# Side-chain substitutions in a minibinder against an AcrR-family regulator

Target, an AcrR-family DNA-binding transcriptional regulator from Nonomuraea maritima: MTGVAGEQAERTRAAVVAAAQECFLTRGYAATTMKDIAGLAGVSPQAAYTVGGKAALLVTVADQALAGDPARLRALRDERERDKKLRLLRDVTREWLPMAHAMTRLFREASAGDPGLVEAWDAYESRRLAGVRTLVRSFGHLLRPDVSVERAADACWALFGGQTADALMLGRGWSADEYADWLADAVDRLLLRRGRGDTV

Starting minibinder, 73 residues: MLTKKEIKKKIKLLDKLEKKADPEDKAFVEIAKRFLDRIAEDPEYEIFYWLFGFGVLFDYAMFKAEADDDDDD

Predicted complex (target, then binder):
């Protein structure tokens, strides 16, 4: 009895969390009701509330997005071979950026009307620039000698940012794969040394 | 990169806010503390988090925690 009941409860929780994520991403946080979530999950509103209210479900969805694997960042940072490093950059970008931009949009909507959002965004963008700068430095000798680390970081900050992603994916209909491929190609063409091994 | 001393200070501020927080602010505090715990264990996670756009949740939670502390505590 306990084992079957526990399995059904876990299926219900998983369905409610998945439904909450889908509702938040497609309807926005404010417009989503627990009735919407319950309906999409195929459960009663009471069963959905037993898993958690709307704020608790936002935490669970955000926490799943925070479950990233830093080993991939270390592999990207430590890779020294040009083509392998660009493939790692493409793969990390493809896997993580669409969700990161989606969570950022959810956060902005959930915090709409809060004057602290502007200051939080400015602080975040400064920290993001610091992270981009670290990634750029990891390219080391692969970087063009005529472009400073600071200028290369500015370019990557813009290219990897949500404004560029929204312009291409939401505005022009690019897939996440097309965006990730373009980012790796842009880094290669704009920021890395010319003469891609064809001078052997 | 946050030092261990800075992480401890930020956790204390978040704990103070949590005592007063409504459910939504408690949610943001919990997310911010999970981030701080992860970077205490693996500093490389901090760079990843900021690089890929999750940091605004943390900075918003810290803004609220610092504003709460400045007001009367």
């Amino acid at each position: 009895m306990t084992g079957v009941a526990g399995e059904q409860a876990e299926r219900t929780r998983a369905a409610v969390v998945a439904a909450a994520q889908e509702c938040f991403l497609t309807r926005g946080y404010a417009a989503t009701t627990m009735k919407d979530i319950a309906g999409l999950a195929g459960v009663s509103p009471q069963a959905a509330y037993t898993v958690g209210g709307k704020a608790a479900l936002l935490v669970t969805v955000a926490d799943q997005a925070l479950a990233g694997d830093p080993a991939r960042l270390r592999a990207l940072r430590d890779e020294r071979e040009r083509d392998k490093k660009l493939r790692l950059l493409r793969d990390v970008t493809r896997e993580w950026l669409p969700m990161a931009h989606a969570m950022t949009r959810l956060f902005r909507e959930a915090s709409a009307g809060d004057p602290g959002l502007v200051e939080a965004w400015d602080a975040y963008e400064s920290r993001r620039l610091a992270g981009v700068r670290t990634l750029v430095r990891s390219f080391g000798h692969l970087l063009r000698p005529d472009v400073s680390v600071e200028r290369a970081a500015d370019a990557c900050w813009a290219l990897f940012g949500g404004q560029t992603a929204d312009a291409l994916m939401l505005g022009r209909g690019w897939s996440a794969d097309e965006y990730a491929d373009w980012l790796a190609d842009a880094v290669d063409r704009l920021l890395l040394r010319r003469g891609r091994g064809d001078t052997v | 990169m946050l030092t261990k001393k800075e992480i401890k200070k930020k956790i204390k501020l978040l704990d103070k806010l949590e005592k007063k927080a409504d459910p939504e602010d408690k949610a943001f505090v919990e997310i911010a503390k999970r981030f701080l715990d992860r970077i205490a264990e693996d500093p490389e996670y901090e760079i990843f988090y900021w690089l890929f756009g999750f940091g605004v949740l943390f900075d918003y939670a810290m803004f609220k925690a610092e504003a709460d502390d400045d007001d009367d505590d």

The site on the target is mostly helical. Hydrophobic residues such as L66, L73, W96, F107 and Y124 lie alongside the charged D63, R74, R77, D114 and R127. The binder faces this surface with helices 2, 3 and 4 and their connecting loops.

All structures and binding outcomes here are computational estimates, and none has been measured. Each step alters the template, meaning the best design so far, and is compared with it. Substitutions always refer to the binder.

## Step 1: G53E/Y60R

G53E/Y60R makes the design less likely to bind, by the model. In the template, the backbone of G53 in helix 3 hydrogen-bonds to target Y124, and Y60 in helix 4 rests against target F107 and L117. The variant cannot be placed reliably. Burying new charges near these hydrophobic residues may be costly, and neither substitution is kept.

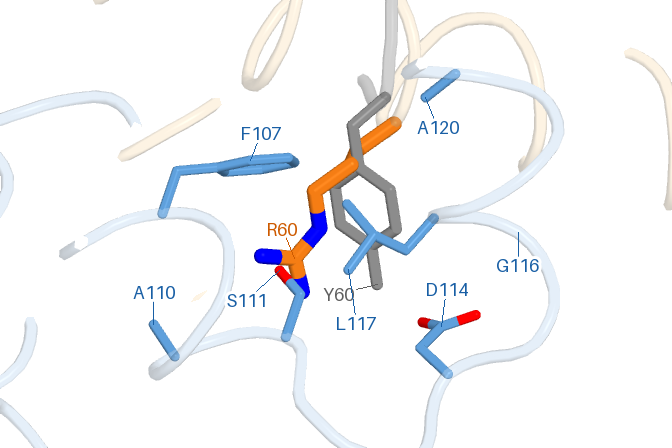
Y60R laid onto the template's pose, with the old side chain gray, the new one orange, and target residues including F107, D114 and L117 blue. In every panel, a dashed line is a polar contact in that particular model; a bond that most other predictions lack is treated as absent in the text.

## Step 2: L57F

With L57F, the model finds binding more likely. Leucine at this helix 4 position only grazes target F107, whereas phenylalanine lies against target A62, L66, M103 and F107. The larger ring appears to fill hydrophobic space that leucine leaves open. Elsewhere, binder E44 gains contact with target P70 and L73, while binder Y45 loses a hydrogen bond. This variant becomes the template.

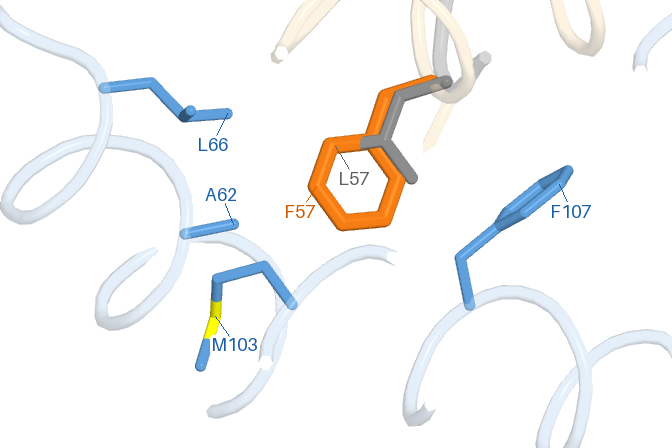
L57F among target A62, L66, M103 and F107.

## Step 3: W50R

W50R lowers the predicted likelihood of binding. The helix 3 tryptophan lies against target R127 and A130. Arginine still touches R127 but brings a positive charge close to it, so repulsion is a plausible cause. W50 stays.

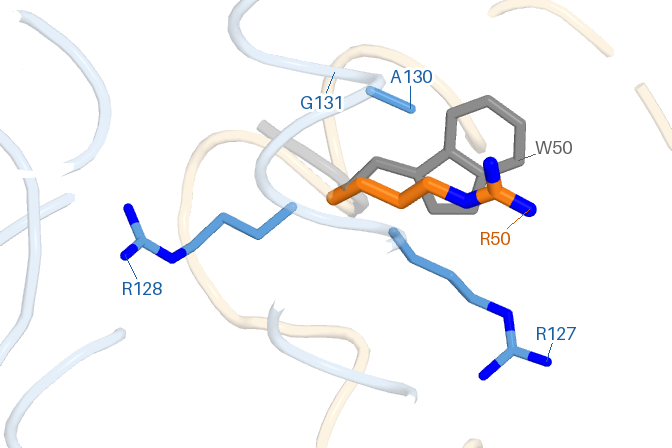
W50R beside target R127, R128, A130 and G131.

## Step 4: E44R/F52L

The E44R/F52L variant is far less likely to bind, by the model, and is discarded. In the template's helix 3, E44 forms a salt bridge with target R77, and F52 nestles among target V92, T93, W96 and L97. No dependable complex emerges for the variant. Charge reversal and a less well filled pocket could each contribute.

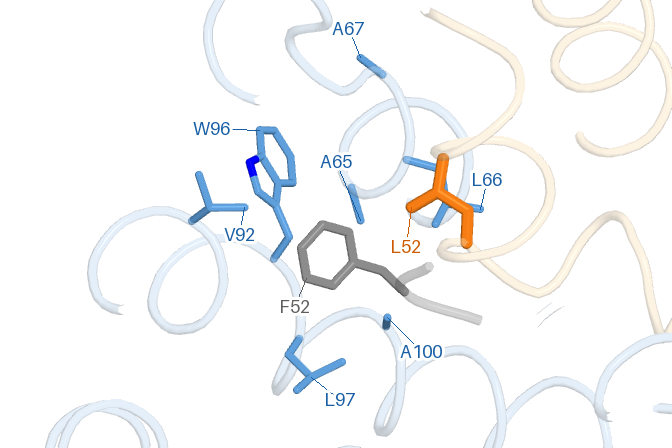
F52L laid onto the template's pose, near target V92, W96 and L97.

## Step 5: F54L/F57L

Binding becomes much less likely in the model with F54L/F57L. Binder F54, in a loop, contacts target L66 and A100, close to the patch covered by binder F57. The variant's position on the target is uncertain. Undoing step 2 probably accounts for some of the loss, but the share due to F54L is unknown. The template is unchanged.

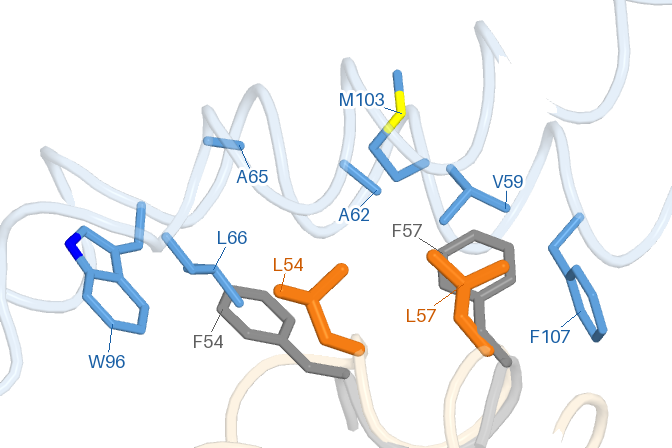
F54L/F57L with target A62, L66, M103 and F107.

## Step 6: E44Q/Y49L

The model rates E44Q/Y49L less likely to bind, and it is set aside. Glutamine gives up the salt bridge to target R77 and only brushes that region. In the same helix, leucine at 49 keeps contact with target L66 and reaches target W96, but lacks the tyrosine's hydrogen bond to the L66 backbone. Either polar loss may outweigh the added packing.

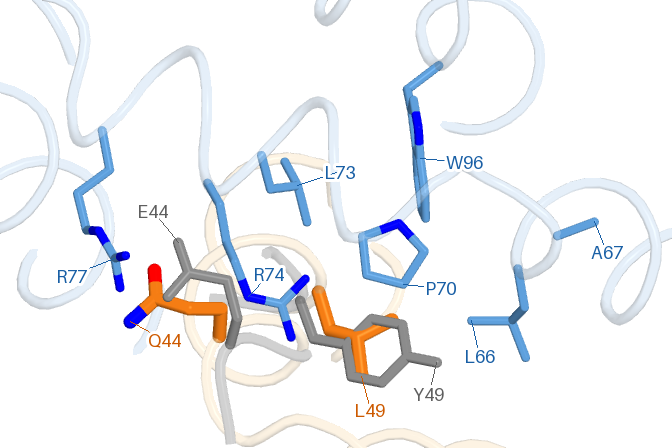
E44Q/Y49L near target L66, R74, R77 and W96.

## Step 7: E44Y/F52I

E44Y/F52I sharply reduces the modelled likelihood of binding and is not retained. With no trustworthy structure for the variant, only the old contacts offer clues. Tyrosine cannot supply the negative charge that pairs with target R77, and branched isoleucine may fit poorly where a flat ring meets target W96 and L97.

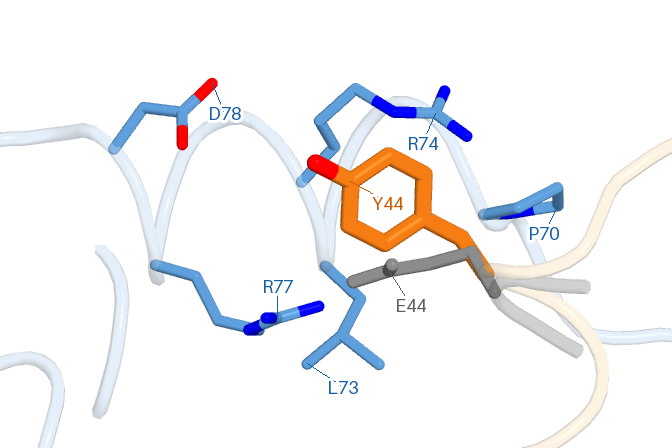
E44Y laid onto the template's pose, beside target P70, L73, R74 and R77.

## Step 8: E44L/D59R

A design carrying E44L/D59R is less likely to bind, by the model. Leucine still touches target P70 and R74 but forms no salt bridge with R77. In helix 4, arginine at 59 keeps contact with target A120 and A123 while replacing a salt bridge to target R127 with a like-charge pairing. Poorer charge complementarity is the probable cause, and the template keeps both acids.

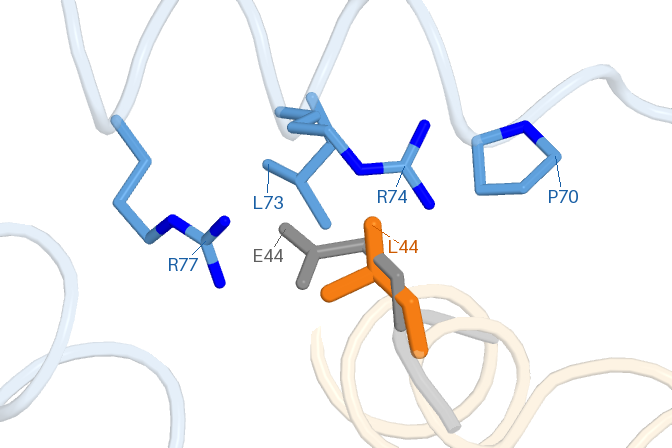
E44L with target P70, L73, R74 and R77.

## Step 9: W50Q/D59E

For W50Q/D59E, the prediction is a lower chance of binding. Glutamine merely skims target R127 and A130, where tryptophan sits snugly. Glutamate at 59 preserves the salt bridge to R127 and lies against target Y124, though without the aspartate's hydrogen bond to that backbone. The missing ring is the likelier cause, but it is not isolated. The pair is dropped.

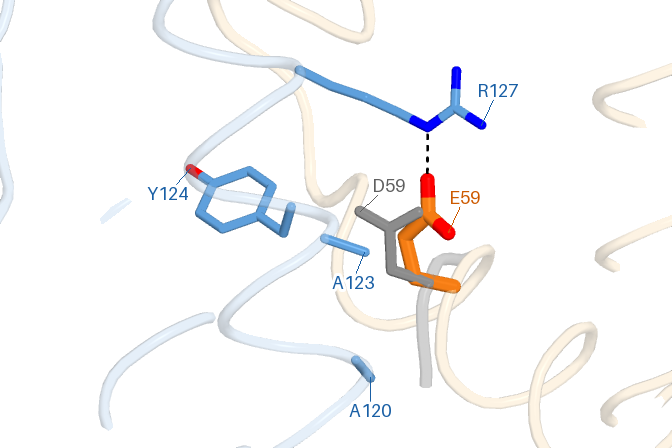
D59E beside target A120, A123, Y124 and R127.

## Step 10: R38N/E44R

R38N/E44R leaves the design far less likely to bind in the model. The template's R38, in helix 2, pairs with target D63, and its E44 pairs with target R77. The variant has no reliable placement, but it removes both partner charges and introduces an arginine at a position facing target R74 and R77, which presumably repel it. The template stands.

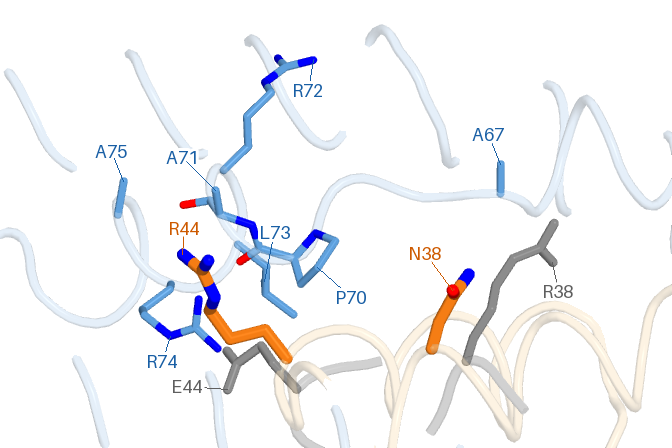
R38N/E44R laid onto the template's pose, near target A67, P70, L73 and R74.

## Step 11: R34W

By the model, R34W makes binding much less likely. R34, in helix 2, lies against target D63 and forms a salt bridge with it. The variant yields no credible complex. A bulky neutral ring cannot reproduce the charge pair and may not fit the space, so arginine is retained.

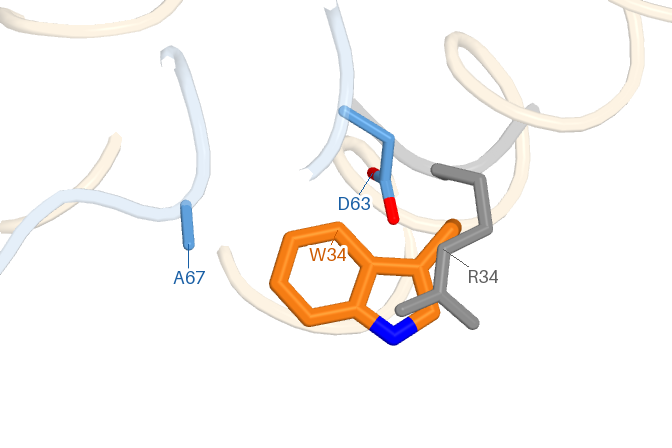
R34W laid onto the template's pose, with target D63 and A67.

## Step 12: A27I/Y49V

A27I/Y49V is predicted to be less likely to bind and is not adopted. Isoleucine at 27, in helix 2, keeps the contact with target V59 and adds target A56. Valine at 49 makes no lasting contact, forfeiting the tyrosine's packing and hydrogen bond with target L66. As in step 6, replacing Y49 accompanies a loss, though neither step tests it alone.

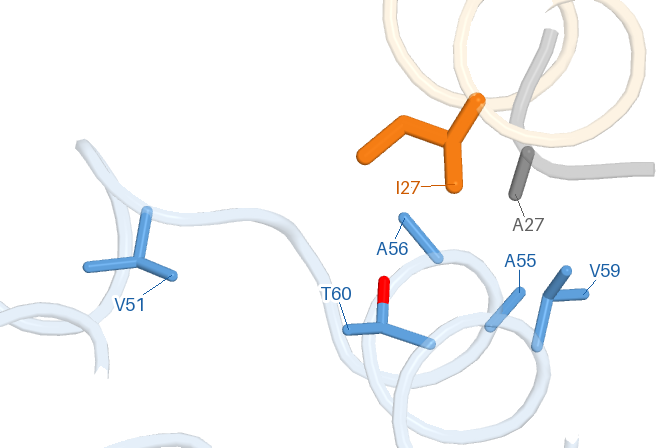
A27I near target A55, A56 and V59.

## Step 13: F48Q/W50A

The computed likelihood of binding falls with F48Q/W50A. Binder F48 sits against target G68, L73 and W96, and binder W50 against target R127 and A130. The variant cannot be positioned with confidence. Removing both rings probably strips helix 3 of useful packing surface, and both remain in the template.

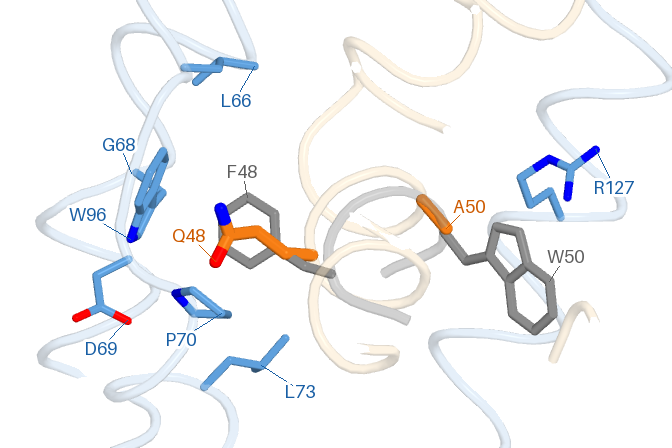
F48Q/W50A with target G68, L73, W96 and R127.

## Step 14: R34L/L51P

R34L/L51P is far less likely to bind, according to the model, and is discarded. R34 supplies a salt bridge to target D63, while binder L51 meets target G131, V132 and L135. How the variant would sit is unresolved. Leucine removes the charge and proline may distort helix 3, so either could explain the result.

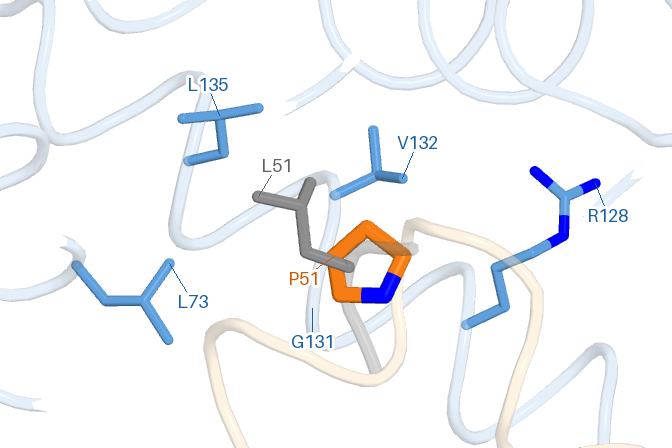
L51P beside target G131, V132 and L135.

## Step 15: I47L/D59E

The model finds I47L/D59E more likely to bind. In helix 3, the template's I47 contacts only target L73, whereas leucine also reaches target R77, G131 and T134. Glutamate at 59 retains the salt bridge to target R127 and trades a hydrogen bond with target Y124 for packing against it. D59E also appears in step 9 with the opposite outcome, suggesting that its partner substitution matters. Both substitutions enter the template.

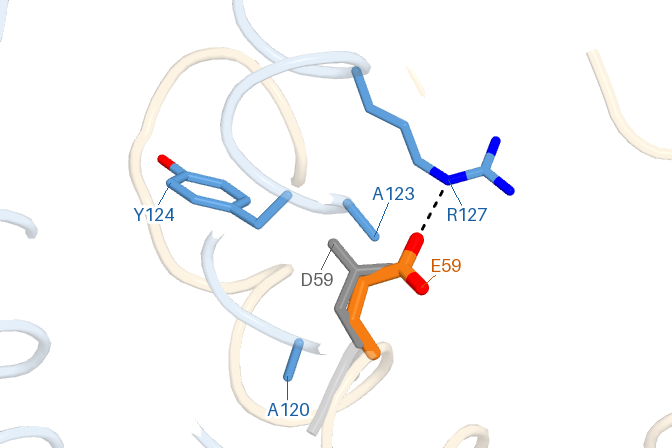
D59E with target A120, A123, Y124 and R127.

## Step 16: F54A/V56I

F54A/V56I raises the predicted likelihood of binding, and the pair is carried forward. By now, the loop residue F54 contacts target A62, D63 and L66, and alanine keeps only a light touch on L66. In helix 4, isoleucine at 56 adds target A120 and W121 to valine's contacts with target F107 and Y124. Fuller packing there may outweigh the lost ring, or a smaller loop residue may let the helices settle better.

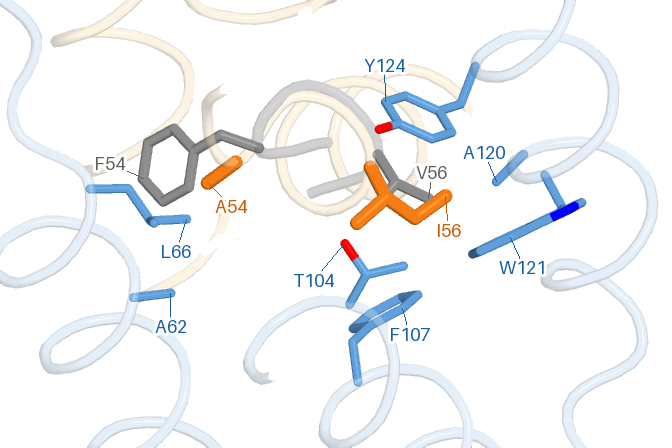
F54A/V56I among target L66, F107, A120, W121 and Y124.

## Step 17: E24I/F57Y

With E24I/F57Y, binding is more likely by the model. Position 24, in helix 2, shifts its contact from target A55 to Y29. Tyrosine at 57 leaves target L58, V59 and A62, lying instead against target M103 and F107 and hydrogen-bonding to their backbones. Binder F28 also gains contact with target A110 and S111. The hydroxyl may anchor the ring, although the new packing could matter as much. This variant becomes the template.

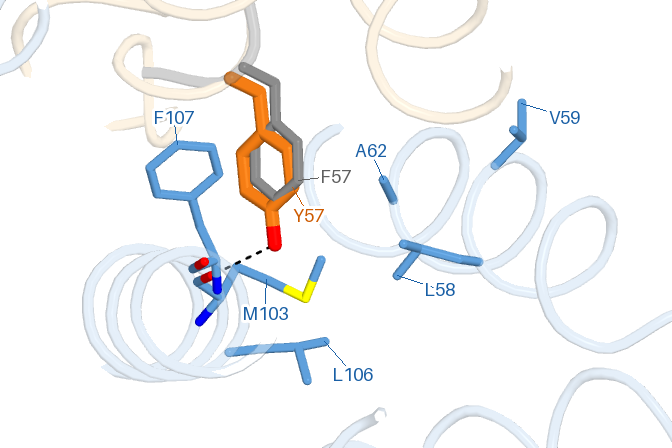
F57Y near target V59, A62, M103 and F107.

## Step 18: R34Y

R34Y greatly lowers the modelled chance of binding and is not kept. Arginine lies against target V59 and D63 and forms a salt bridge with the latter, while the tyrosine variant has no dependable placement. Together with step 11, this suggests that the position needs arginine's charge, its flexible reach, or both.

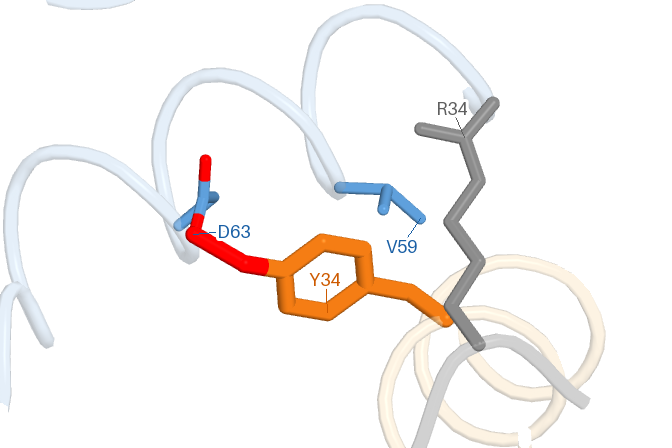
R34Y beside target V59 and D63.

## The resulting design

The best design comes from step 17 and carries E24I/I47L/F54A/V56I/L57Y/D59E. By the model, it is far more likely to bind than the starting design.

Final sequence: MLTKKEIKKKIKLLDKLEKKADPIDKAFVEIAKRFLDRIAEDPEYELFYWLFGAGIYFEYAMFKAEADDDDDD

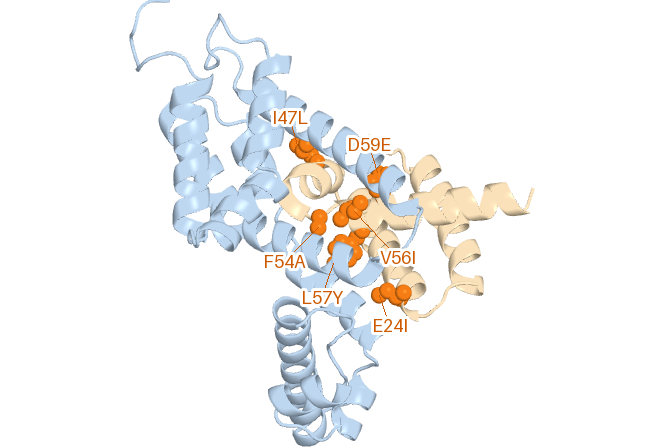
The whole final complex, with the target pale blue, the binder pale orange, and side chains that differ from the start as orange spheres.

## What the predictions favor

The predictions favor a hydrophobic core on binder helices 3 and 4. Aromatic F48 and F52 meet target W96, leucines at 47 and 51 cover the target helix from G131 to L135, and binder W50 lies along target R127. Target F107 is surrounded by binder F28, I56, Y57 and Y60. A ring at 57 is the one gain shown by a lone substitution, while the loop at 54 can be as small as alanine, at least alongside I56.

Around this core, the model prefers complementary charges: arginines at binder 34 and 38 facing target D63, glutamate at 44 facing target R77, and an acid at 59 facing target R127. The clearest things to avoid, each tested alone, are tryptophan or tyrosine at 34 and arginine at 50. Paired substitutions also argue, less directly, against removing the acid at 44, replacing the rings at 48, 49 or 52, adding charges at 53 and 60, and putting proline in helix 3.